# Mutating an antibody Fv against Pyrococcus furiosus ferredoxin

Target, ferredoxin from Pyrococcus furiosus: AWKVSVDQDTCIGDAICASLCPDVFEMNDEGKAQPKVEVIEDEELYNCAKEAMEACPVSAITIEEA

Starting Fv, numbered sequentially along each chain: VH: QVQLQQSGPRLVRPSQTLSLTCAISGDSVSNIFSHWSWIRQSPSRGLEWLGRTFYNSKWWNDYAVSVKSRITVNPDTSRNQFTLQLNSVTPEDTALYYCARVNILLRRHAFDYWGQGTLVTVSS VL: QSALTQPASVSGSPGQSITISCTGTSSDVRYWNIVSWYQQHPDKAPKVLLYDATKRPSGVSSRFSGSKSGNTASLTISGLQAEDQADYHCSSYDSSKKRVFGGGTKLTVL

Predicted complex (target, then binder):
């Protein structure tokens, strides 16, 4: 299982992670990305979230084993 | 090949609304990887980003602090274009206005395509 | 106020290399990974030269290269040619997460 977080202060609101991995990420009311779920258990969702993390230009996404 | 074609009036009176249009070919205004911006250029301030619109589940807007109270950037999906409205203009809004695209996947956060520019004069 | 600072002008002779700096006040170097550079000839729209601080789009000459260190990004033009005479702009984000441009640098080729 994995926990996903997005640093709200670092995020520039470009929506790349919500575009690449819409099952895991959404845009919040402040125009910044946030996780839709607290914990990921599906390996395909984990791979999607990892792709988004690596694409983030400001390294705002963290994925930790839970 | 993406092309951005601008149109709109070149003379606007003080206190009126400046309105410009940017027509898009070779991409869609609703492409989830494309952000659509307005940028202006003047001798005193150089290049100045004004704001953007983009689609991700819904339409989002992001505006420079300096113009936030006066600016609107709207998409038009039926005509595949986006517009700038800048209210309550003064002579300080005289500038060369550009529309520009960012593709957040390809050339991340760089403006890779620009319109031809529209010189707008605000004068009575 | 807190803009990206570029020299107002630089000059060089054909064949030389020149470097244009772009310095911000932010201590968070993560934003310097997304610096972009633009070339603008008179009466023309800017054209992207570099993105992600160092990467060249297809069709941009390898004479243009970029680097970053601390809160400064740099554009280097090697083998200077007459056609390189233009204005050069850097761009990144400010502390409010808004797009900003440097003041621009006029390059004269002597």
């Amino acid at each position: 299982a994995w926990k996903v977080s997005v640093d709200q202060d670092t995020c520039i609101g470009d929506a790349i992670c919500a575009s690449l991995c819409p099952d895991v990420f959404e845009m919040n009311d402040e125009g910044k990305a946030q996780p839709k779920v607290e914990v990921i258990e599906d390996e395909e969702l984990y791979n999607c979230a990892k792709e988004a993390m690596e694409a983030c230009p400001v390294s705002a996404i963290t994925i930790e084993e839970a | 090949q993406v092309q951005l074609q601008q149109s709109g009036p070149r003379l606007v009176r003080p206190s009126q609304t400046l309105s410009l249009t940017c027509a898009i070919s070779g991409d869609s205004v609703s492409n989830i990887f494309s952000h659509w911006s307005w940028i202006r250029q003047s001798p005193s301030r150089g290049l100045e980003w004004l704001g953007r619109t983009f689609y991700n589940s819904k339409w989002w807007n992001d505006y420079a602090v300096s113009v936030k109270s006066r600016i609107t950037v709207n998409p038009d999906t039926s005509r595949n274009q986006f517009t700038l409205q800048l209210n309550s203009v003064t002579p300080e809004d005289t500038a060369l206005y550009y529309c520009a695209r960012v593709n957040i996947l390809l050339r991340r956060h760089a403006f890779d395509y620009w319109g031809q520019g529209t010189l707008v004069t605000v004068s009575s | 106020q807190s803009a990206l600072t570029q020299p107002a002008s630089v000059s060089g002779s054909p064949g030389q290399s020149i470097t244009i700096s772009c310095t911000g006040t932010s201590s968070d170097v993560r934003y310097w990974n997304i610096v972009s550079w633009y070339q603008q000839h008179p009466d023309k729209a800017p054209k992207v030269l570099l993105y992600d601080a160092t990467k060249r789009p297809s069709g941009v000459s390898s004479r243009f290269s970029g680097s970053k260190s601390g809160n400064t990004a740099s554009l280097t033009i090697s083998g200077l040619q007459a056609e390189d005479q233009a204005d050069y702009h850097c761009s990144s984000y400010d502390s409010s997460k808004k797009r900003v441009f440097g003041g621009g640098t006029k390059l004269t080729v002597l």

All structures and binding outcomes here are computed, not measured.

## VH I104E and VL R30M

The calculations indicate that VH I104E with VL R30M disfavors complex formation. Originally, VH I104 lies against target D14 and I16, and VL R30 hydrogen-bonds to target T10. The mutant cannot be placed reliably, so the cause is unclear.

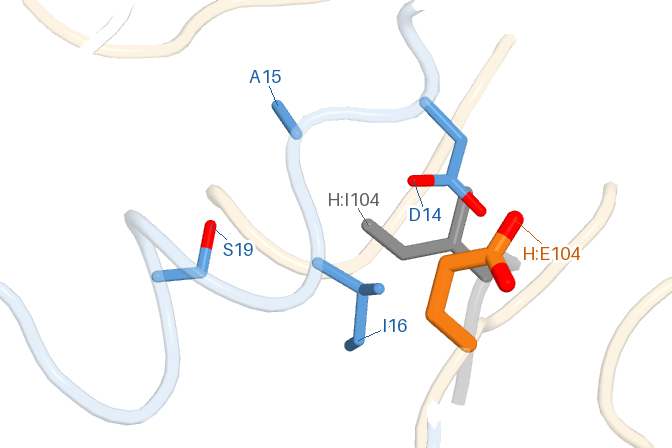
VH I104E near target D14 and I16, with the old side chain gray, the new one orange and target residues blue. These views use one predicted model apiece and draw its polar contacts as dashes; the text follows the consensus of the predictions, so the two can differ.

## VH F33N and R108L

With VH F33N and R108L, the Fv is predicted to grip about the same, so neither is kept. Contact with target S19 and L20 mostly fades at VH 33, and VH 108 loses its hydrogen bond to the target A55 backbone. New CDR-H2 contacts may compensate.

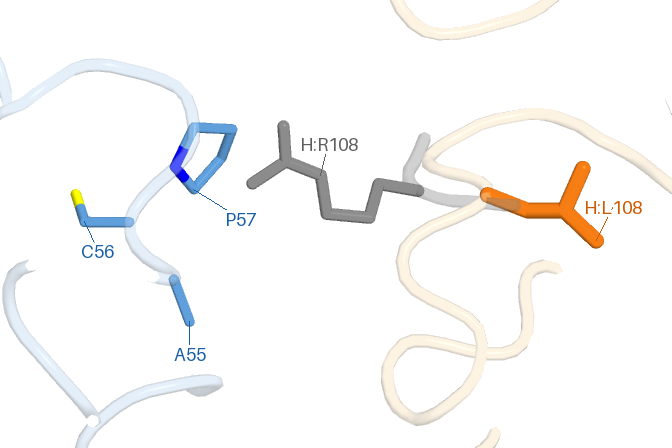
VH R108L near target A55 and P57.

## VH N56G, VH H109N and VL K97T

For VH N56G and H109N with VL K97T, predicted binding goes down. The original side chains hydrogen-bond to target S19, D14 and the D9 backbone, respectively. Shortening them may sacrifice those bonds, but there is no dependable model to check.

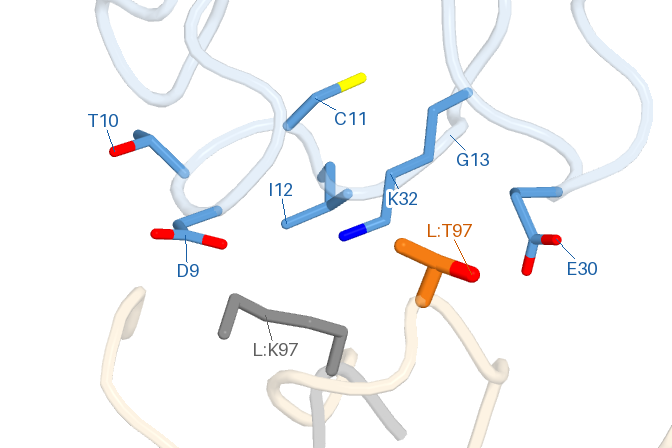
VL K97T near target D9, T10 and I12.

## VH I32Q and R108I

Built into the starting design, VH I32Q and R108I slightly loosen predicted binding. VH I32 only grazes target S19, while isoleucine at VH 108 cannot reproduce arginine's hydrogen bond to target A55. The mutant's own contacts are uncertain.

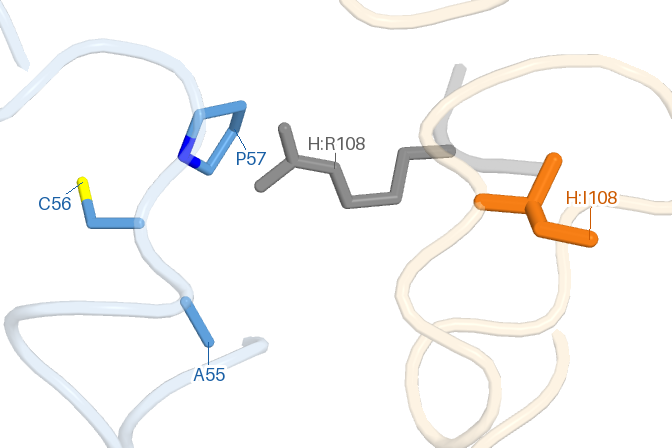
VH R108I near target A55 and P57.

## VH W60S, VH I104Y and VL Y31S

By calculation, VH W60S and I104Y with VL Y31S disfavor binding. The serines remove rings that cover target M27 and G31 (VH W60) and V58 (VL Y31). Lost packing is a plausible cause, though no reliable complex emerges.

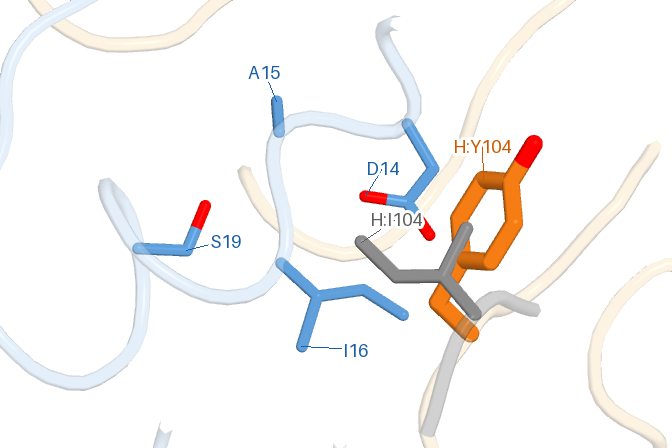
VH I104Y near target D14 and I16.

## VH V29I, W60F and L106Y

With VH V29I, W60F and L106Y, the modelled grip improves, making this the best design so far. The smaller ring at VH 60 still covers target M27 and G31, and the other two positions make no lasting contact before or after.

Elsewhere, VH K58 gains a salt bridge to target D29, VH N56 reaches target M27, and VH F33 reaches target I16. These gains may explain the result, but no single mutation can take the credit.

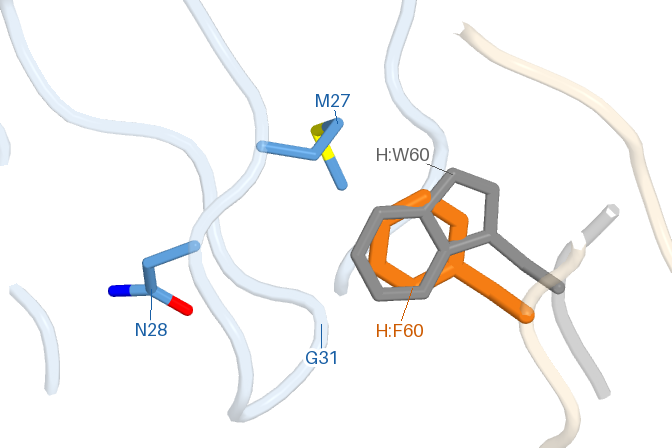
VH W60F near target M27, N28 and G31.

## VH H35Y, VH F54W and VL Y31S

For VH H35Y and F54W with VL Y31S, expected binding falls. VH H35 hydrogen-bonds to the target D14 backbone, VH F54 touches target M27, and VL Y31 touches target V58. Larger VH rings may crowd the site, but the mutant's placement is too uncertain to tell.

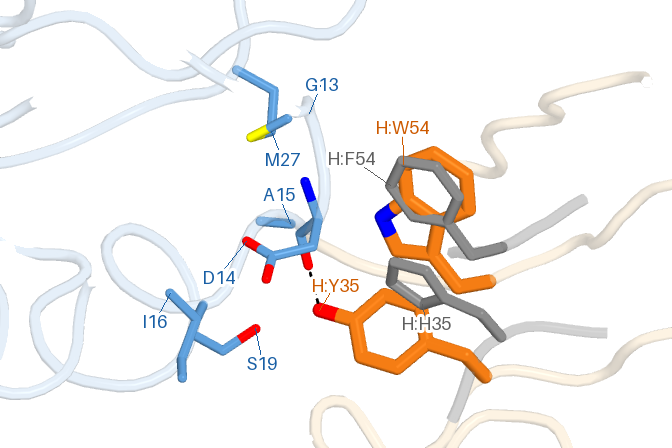
VH H35Y and F54W near target D14, A15 and M27.

## VH K58R and VL R30M

Added to the best design so far, VH K58R and VL R30M slightly tighten predicted binding, and both are kept. Arginine preserves the salt bridge to target D29, while methionine gives up contact with target T10 and V58. Arginine's broader charged group may suit the aspartate better.

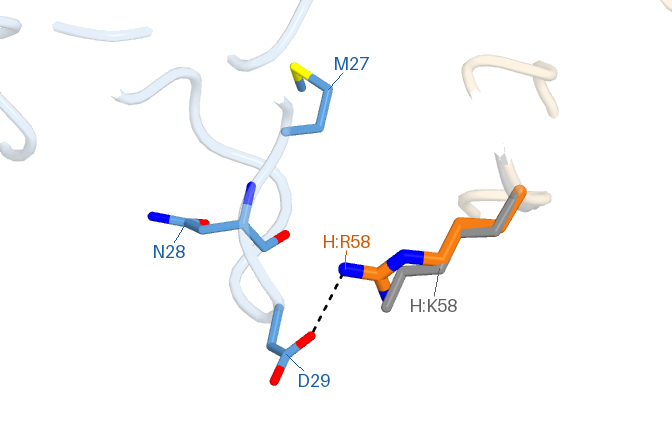
VH K58R near target M27, N28 and D29.

## VH I104E, VH H109L and VL W32M

The calculations indicate that VH I104E and H109L with VL W32M strongly favor complex formation, and all three carry forward. VH E104 stays against target D14 and I16 and adds a hydrogen bond to the I16 backbone. VH L109 keeps target P57 but drops histidine's contacts with I12 and D14. VL 32 lets go of target P57 and V58.

The contacts explain this large gain poorly, especially as the glutamate sits near the like charge of target D14. VH I104E also appeared in the unfavorable first mutant, so the accompanying residues seem to matter.

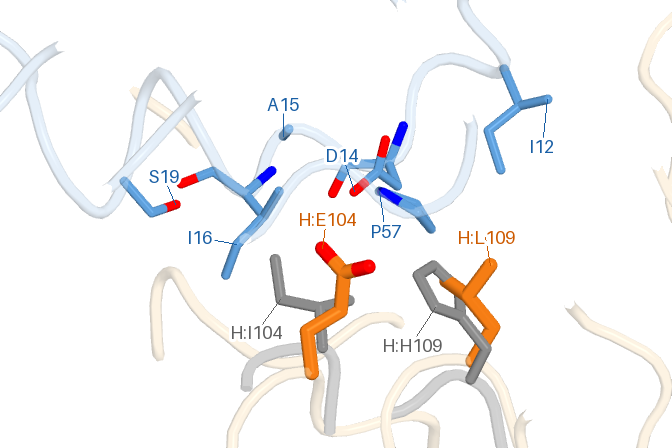
VH I104E and H109L near target D14, I16 and P57.

## VH N56V, F60Q and E104I

With VH N56V, F60Q and E104I, the predicted grip is far worse. Valine touches target A18 and S19 but cannot make asparagine's hydrogen bond. Glutamine keeps target M27 but loses G31, and isoleucine retains only nonpolar contact with target I16. Any of these losses could contribute.

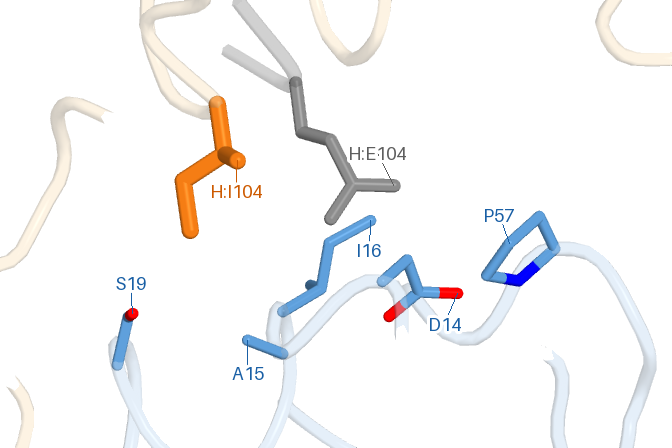
VH E104I near target D14 and I16.

## VH F54W

For VH F54W alone, computed binding drops sharply. Phenylalanine rests against target A15 and M27, whereas tryptophan meets G31 instead. VH H35 also loses target D14, and VH F33 loses target L20, suggesting that the larger ring disturbs the surrounding fit.

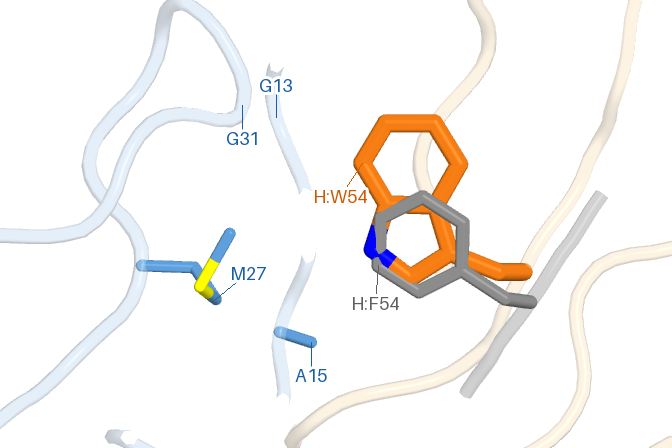
VH F54W near target A15, M27 and G31.

## VH R107Y

Engineered into the best design so far, VH R107Y tightens predicted binding and is kept. Neither residue touches the target consistently, and VH E104 even loses its hydrogen bond to target I16. The contacts offer no explanation, though an effect on CDR-H3 shape is possible.

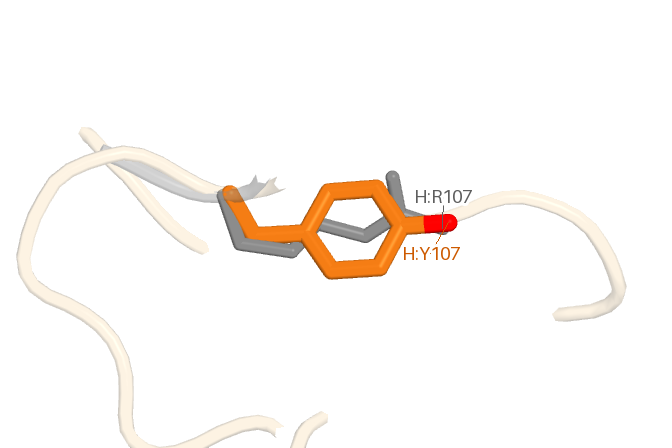
VH R107Y, with no target residue close enough to draw.

## VH R52S

By calculation, VH R52S is neutral toward binding, so arginine stays. Serine loses the hydrogen bond to the target G13 backbone, while VH R58 gains one to the target M27 backbone. Perhaps these cancel, or the original bond is worth little.

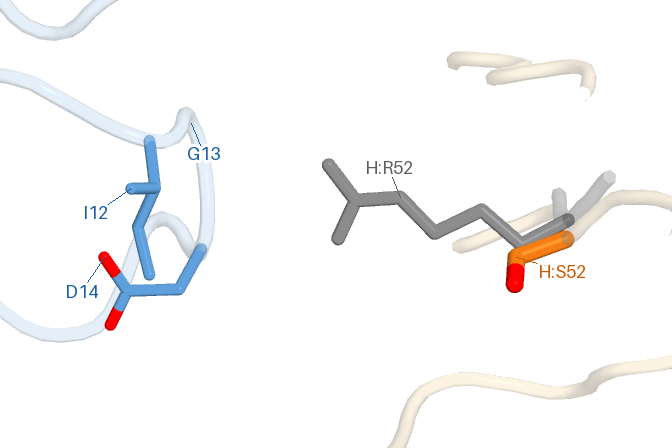
VH R52S near target I12, G13 and D14.

## VH R58K and F60W

With the reversions VH R58K and F60W, the Fv is expected to grip worse. Lysine loses the salt bridge to target D29, while tryptophan still covers target M27 and G31. VH F54 loses target A15 and VH N56 loses target M27, so the bulkier ring may unsettle CDR-H2.

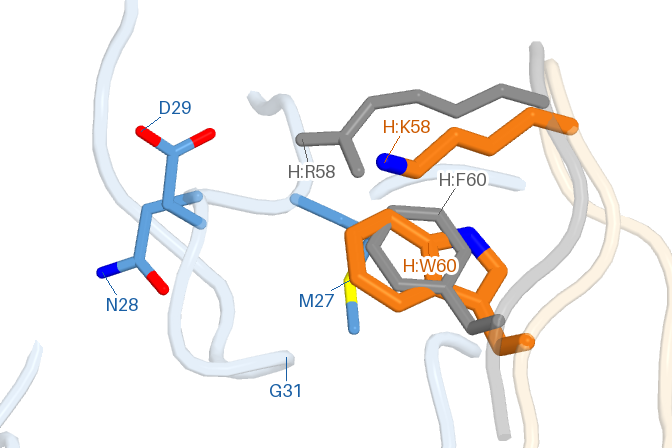
VH F60W and R58K near target M27, D29 and G31.

## VH E104I and VL M30R

For VH E104I with VL M30R, predicted binding stays level, and neither is adopted. Isoleucine keeps target I16 and removes the like-charge pairing with D14, and arginine hydrogen-bonds to the target V58 backbone. Lost contacts at VH F33 and H35 may offset this. Glutamate thus appears replaceable in this combination.

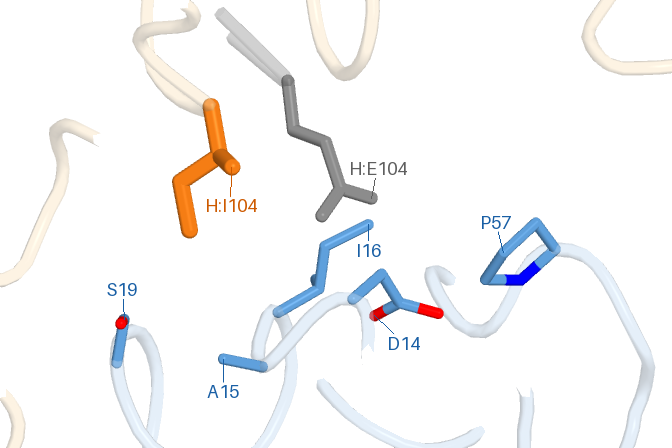
VH E104I near target D14 and I16.

## VH F60T

Introduced alone, VH F60T greatly loosens predicted binding. No trustworthy arrangement emerges, but a small, branched threonine probably cannot cover target M27 and G31 as a flat ring does. Glycine leaves its backbone exposed, which suits an aromatic face.

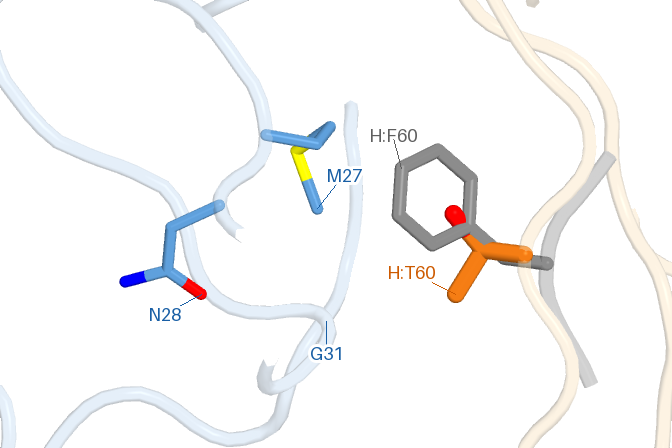
VH F60T near target M27 and G31.

## VH I32T, VH R58K and VL K97T

The calculations indicate that VH I32T and R58K with VL K97T disfavor complex formation. VH T32 trades packing for another hydrogen bond to target S19, and VH K58 keeps the bridge to target D29. VL T97 still touches target I12 but loses D9 and T10, so its shorter reach is one suspect.

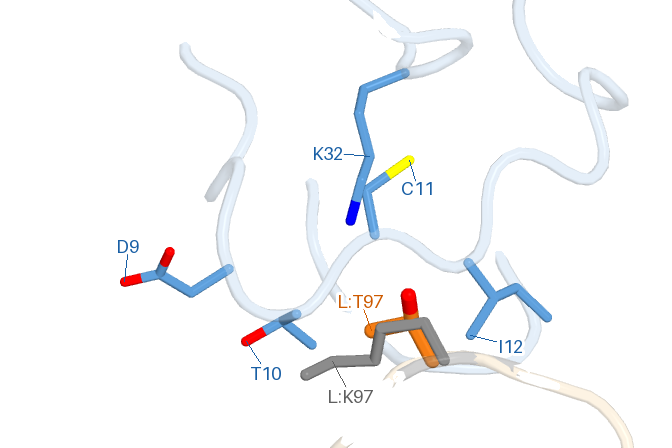
VL K97T near target D9, T10 and I12.

## VH R52Y, VH L109K and VL K97Q

With VH R52Y and L109K plus VL K97Q, the modelled grip is much worse. Tyrosine and glutamine preserve hydrogen bonds to the backbones of target G13 and D9, though contact with T10 goes. VH K109 extends beyond target P57 to I12 and D14, while VH H35 loses its hold on target D14. The lysine may be displacing a useful neighbor.

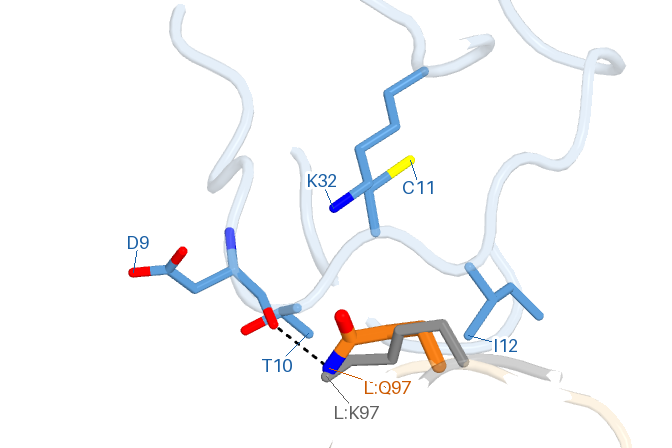
VL K97Q near target D9, T10 and I12.

## VH I32T and E104Y

For VH I32T with E104Y, predicted binding falls steeply. Threonine keeps its backbone hydrogen bond to target S19 but loses the packing. Tyrosine retains target I16 and leaves D14 for A55, while VH F33 loses target I16. The ring may be too bulky here, though its effect is not isolated.

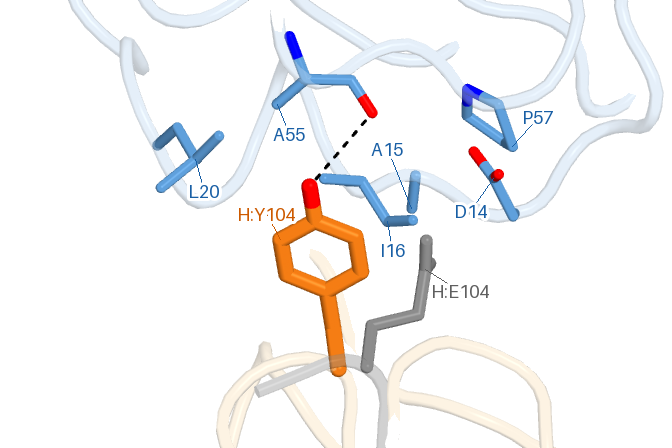
VH E104Y near target D14, I16 and A55.

## The resulting design and what the target wants

The overall best is the mutant that added VH R107Y, and it is predicted to bind far better than the start, with moderate confidence in its interface. It also carries VH V29I, K58R, W60F, I104E, L106Y and H109L, plus VL R30M and W32M.

Final sequence: VH: QVQLQQSGPRLVRPSQTLSLTCAISGDSISNIFSHWSWIRQSPSRGLEWLGRTFYNSRWFNDYAVSVKSRITVNPDTSRNQFTLQLNSVTPEDTALYYCARVNELYYRLAFDYWGQGTLVTVSS VL: QSALTQPASVSGSPGQSITISCTGTSSDVMYMNIVSWYQQHPDKAPKVLLYDATKRPSGVSSRFSGSKSGNTASLTISGLQAEDQADYHCSSYDSSKKRVFGGGTKLTVL

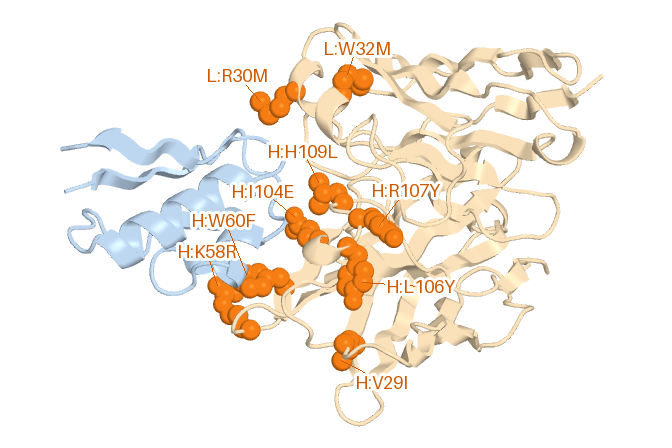
The whole final complex, with the target pale blue, the binder pale orange and side chains that differ from the start as orange spheres.

The predictions most clearly favor phenylalanines at VH 54 and 60, covering target A15, M27 and G31. With less direct evidence, they favor arginine at VH 58 opposite target D29, asparagine at VH 56 for target S19, histidine at VH 35 for the target D14 backbone, and a long lysine at VL 97 reaching target D9, T10 and I12.

In CDR-H3, they favor a medium-sized side chain at VH 104 against target I16, leucine at VH 109 against target P57 (tested only in combination), and tyrosine over arginine at VH 107, despite its lack of contact.

They argue most directly against tryptophan at VH 54 and threonine at VH 60. Other polar replacements at VH 60, tyrosine at VH 104 and threonine at VL 97 appear only in unfavorable combinations, so treat those with caution too.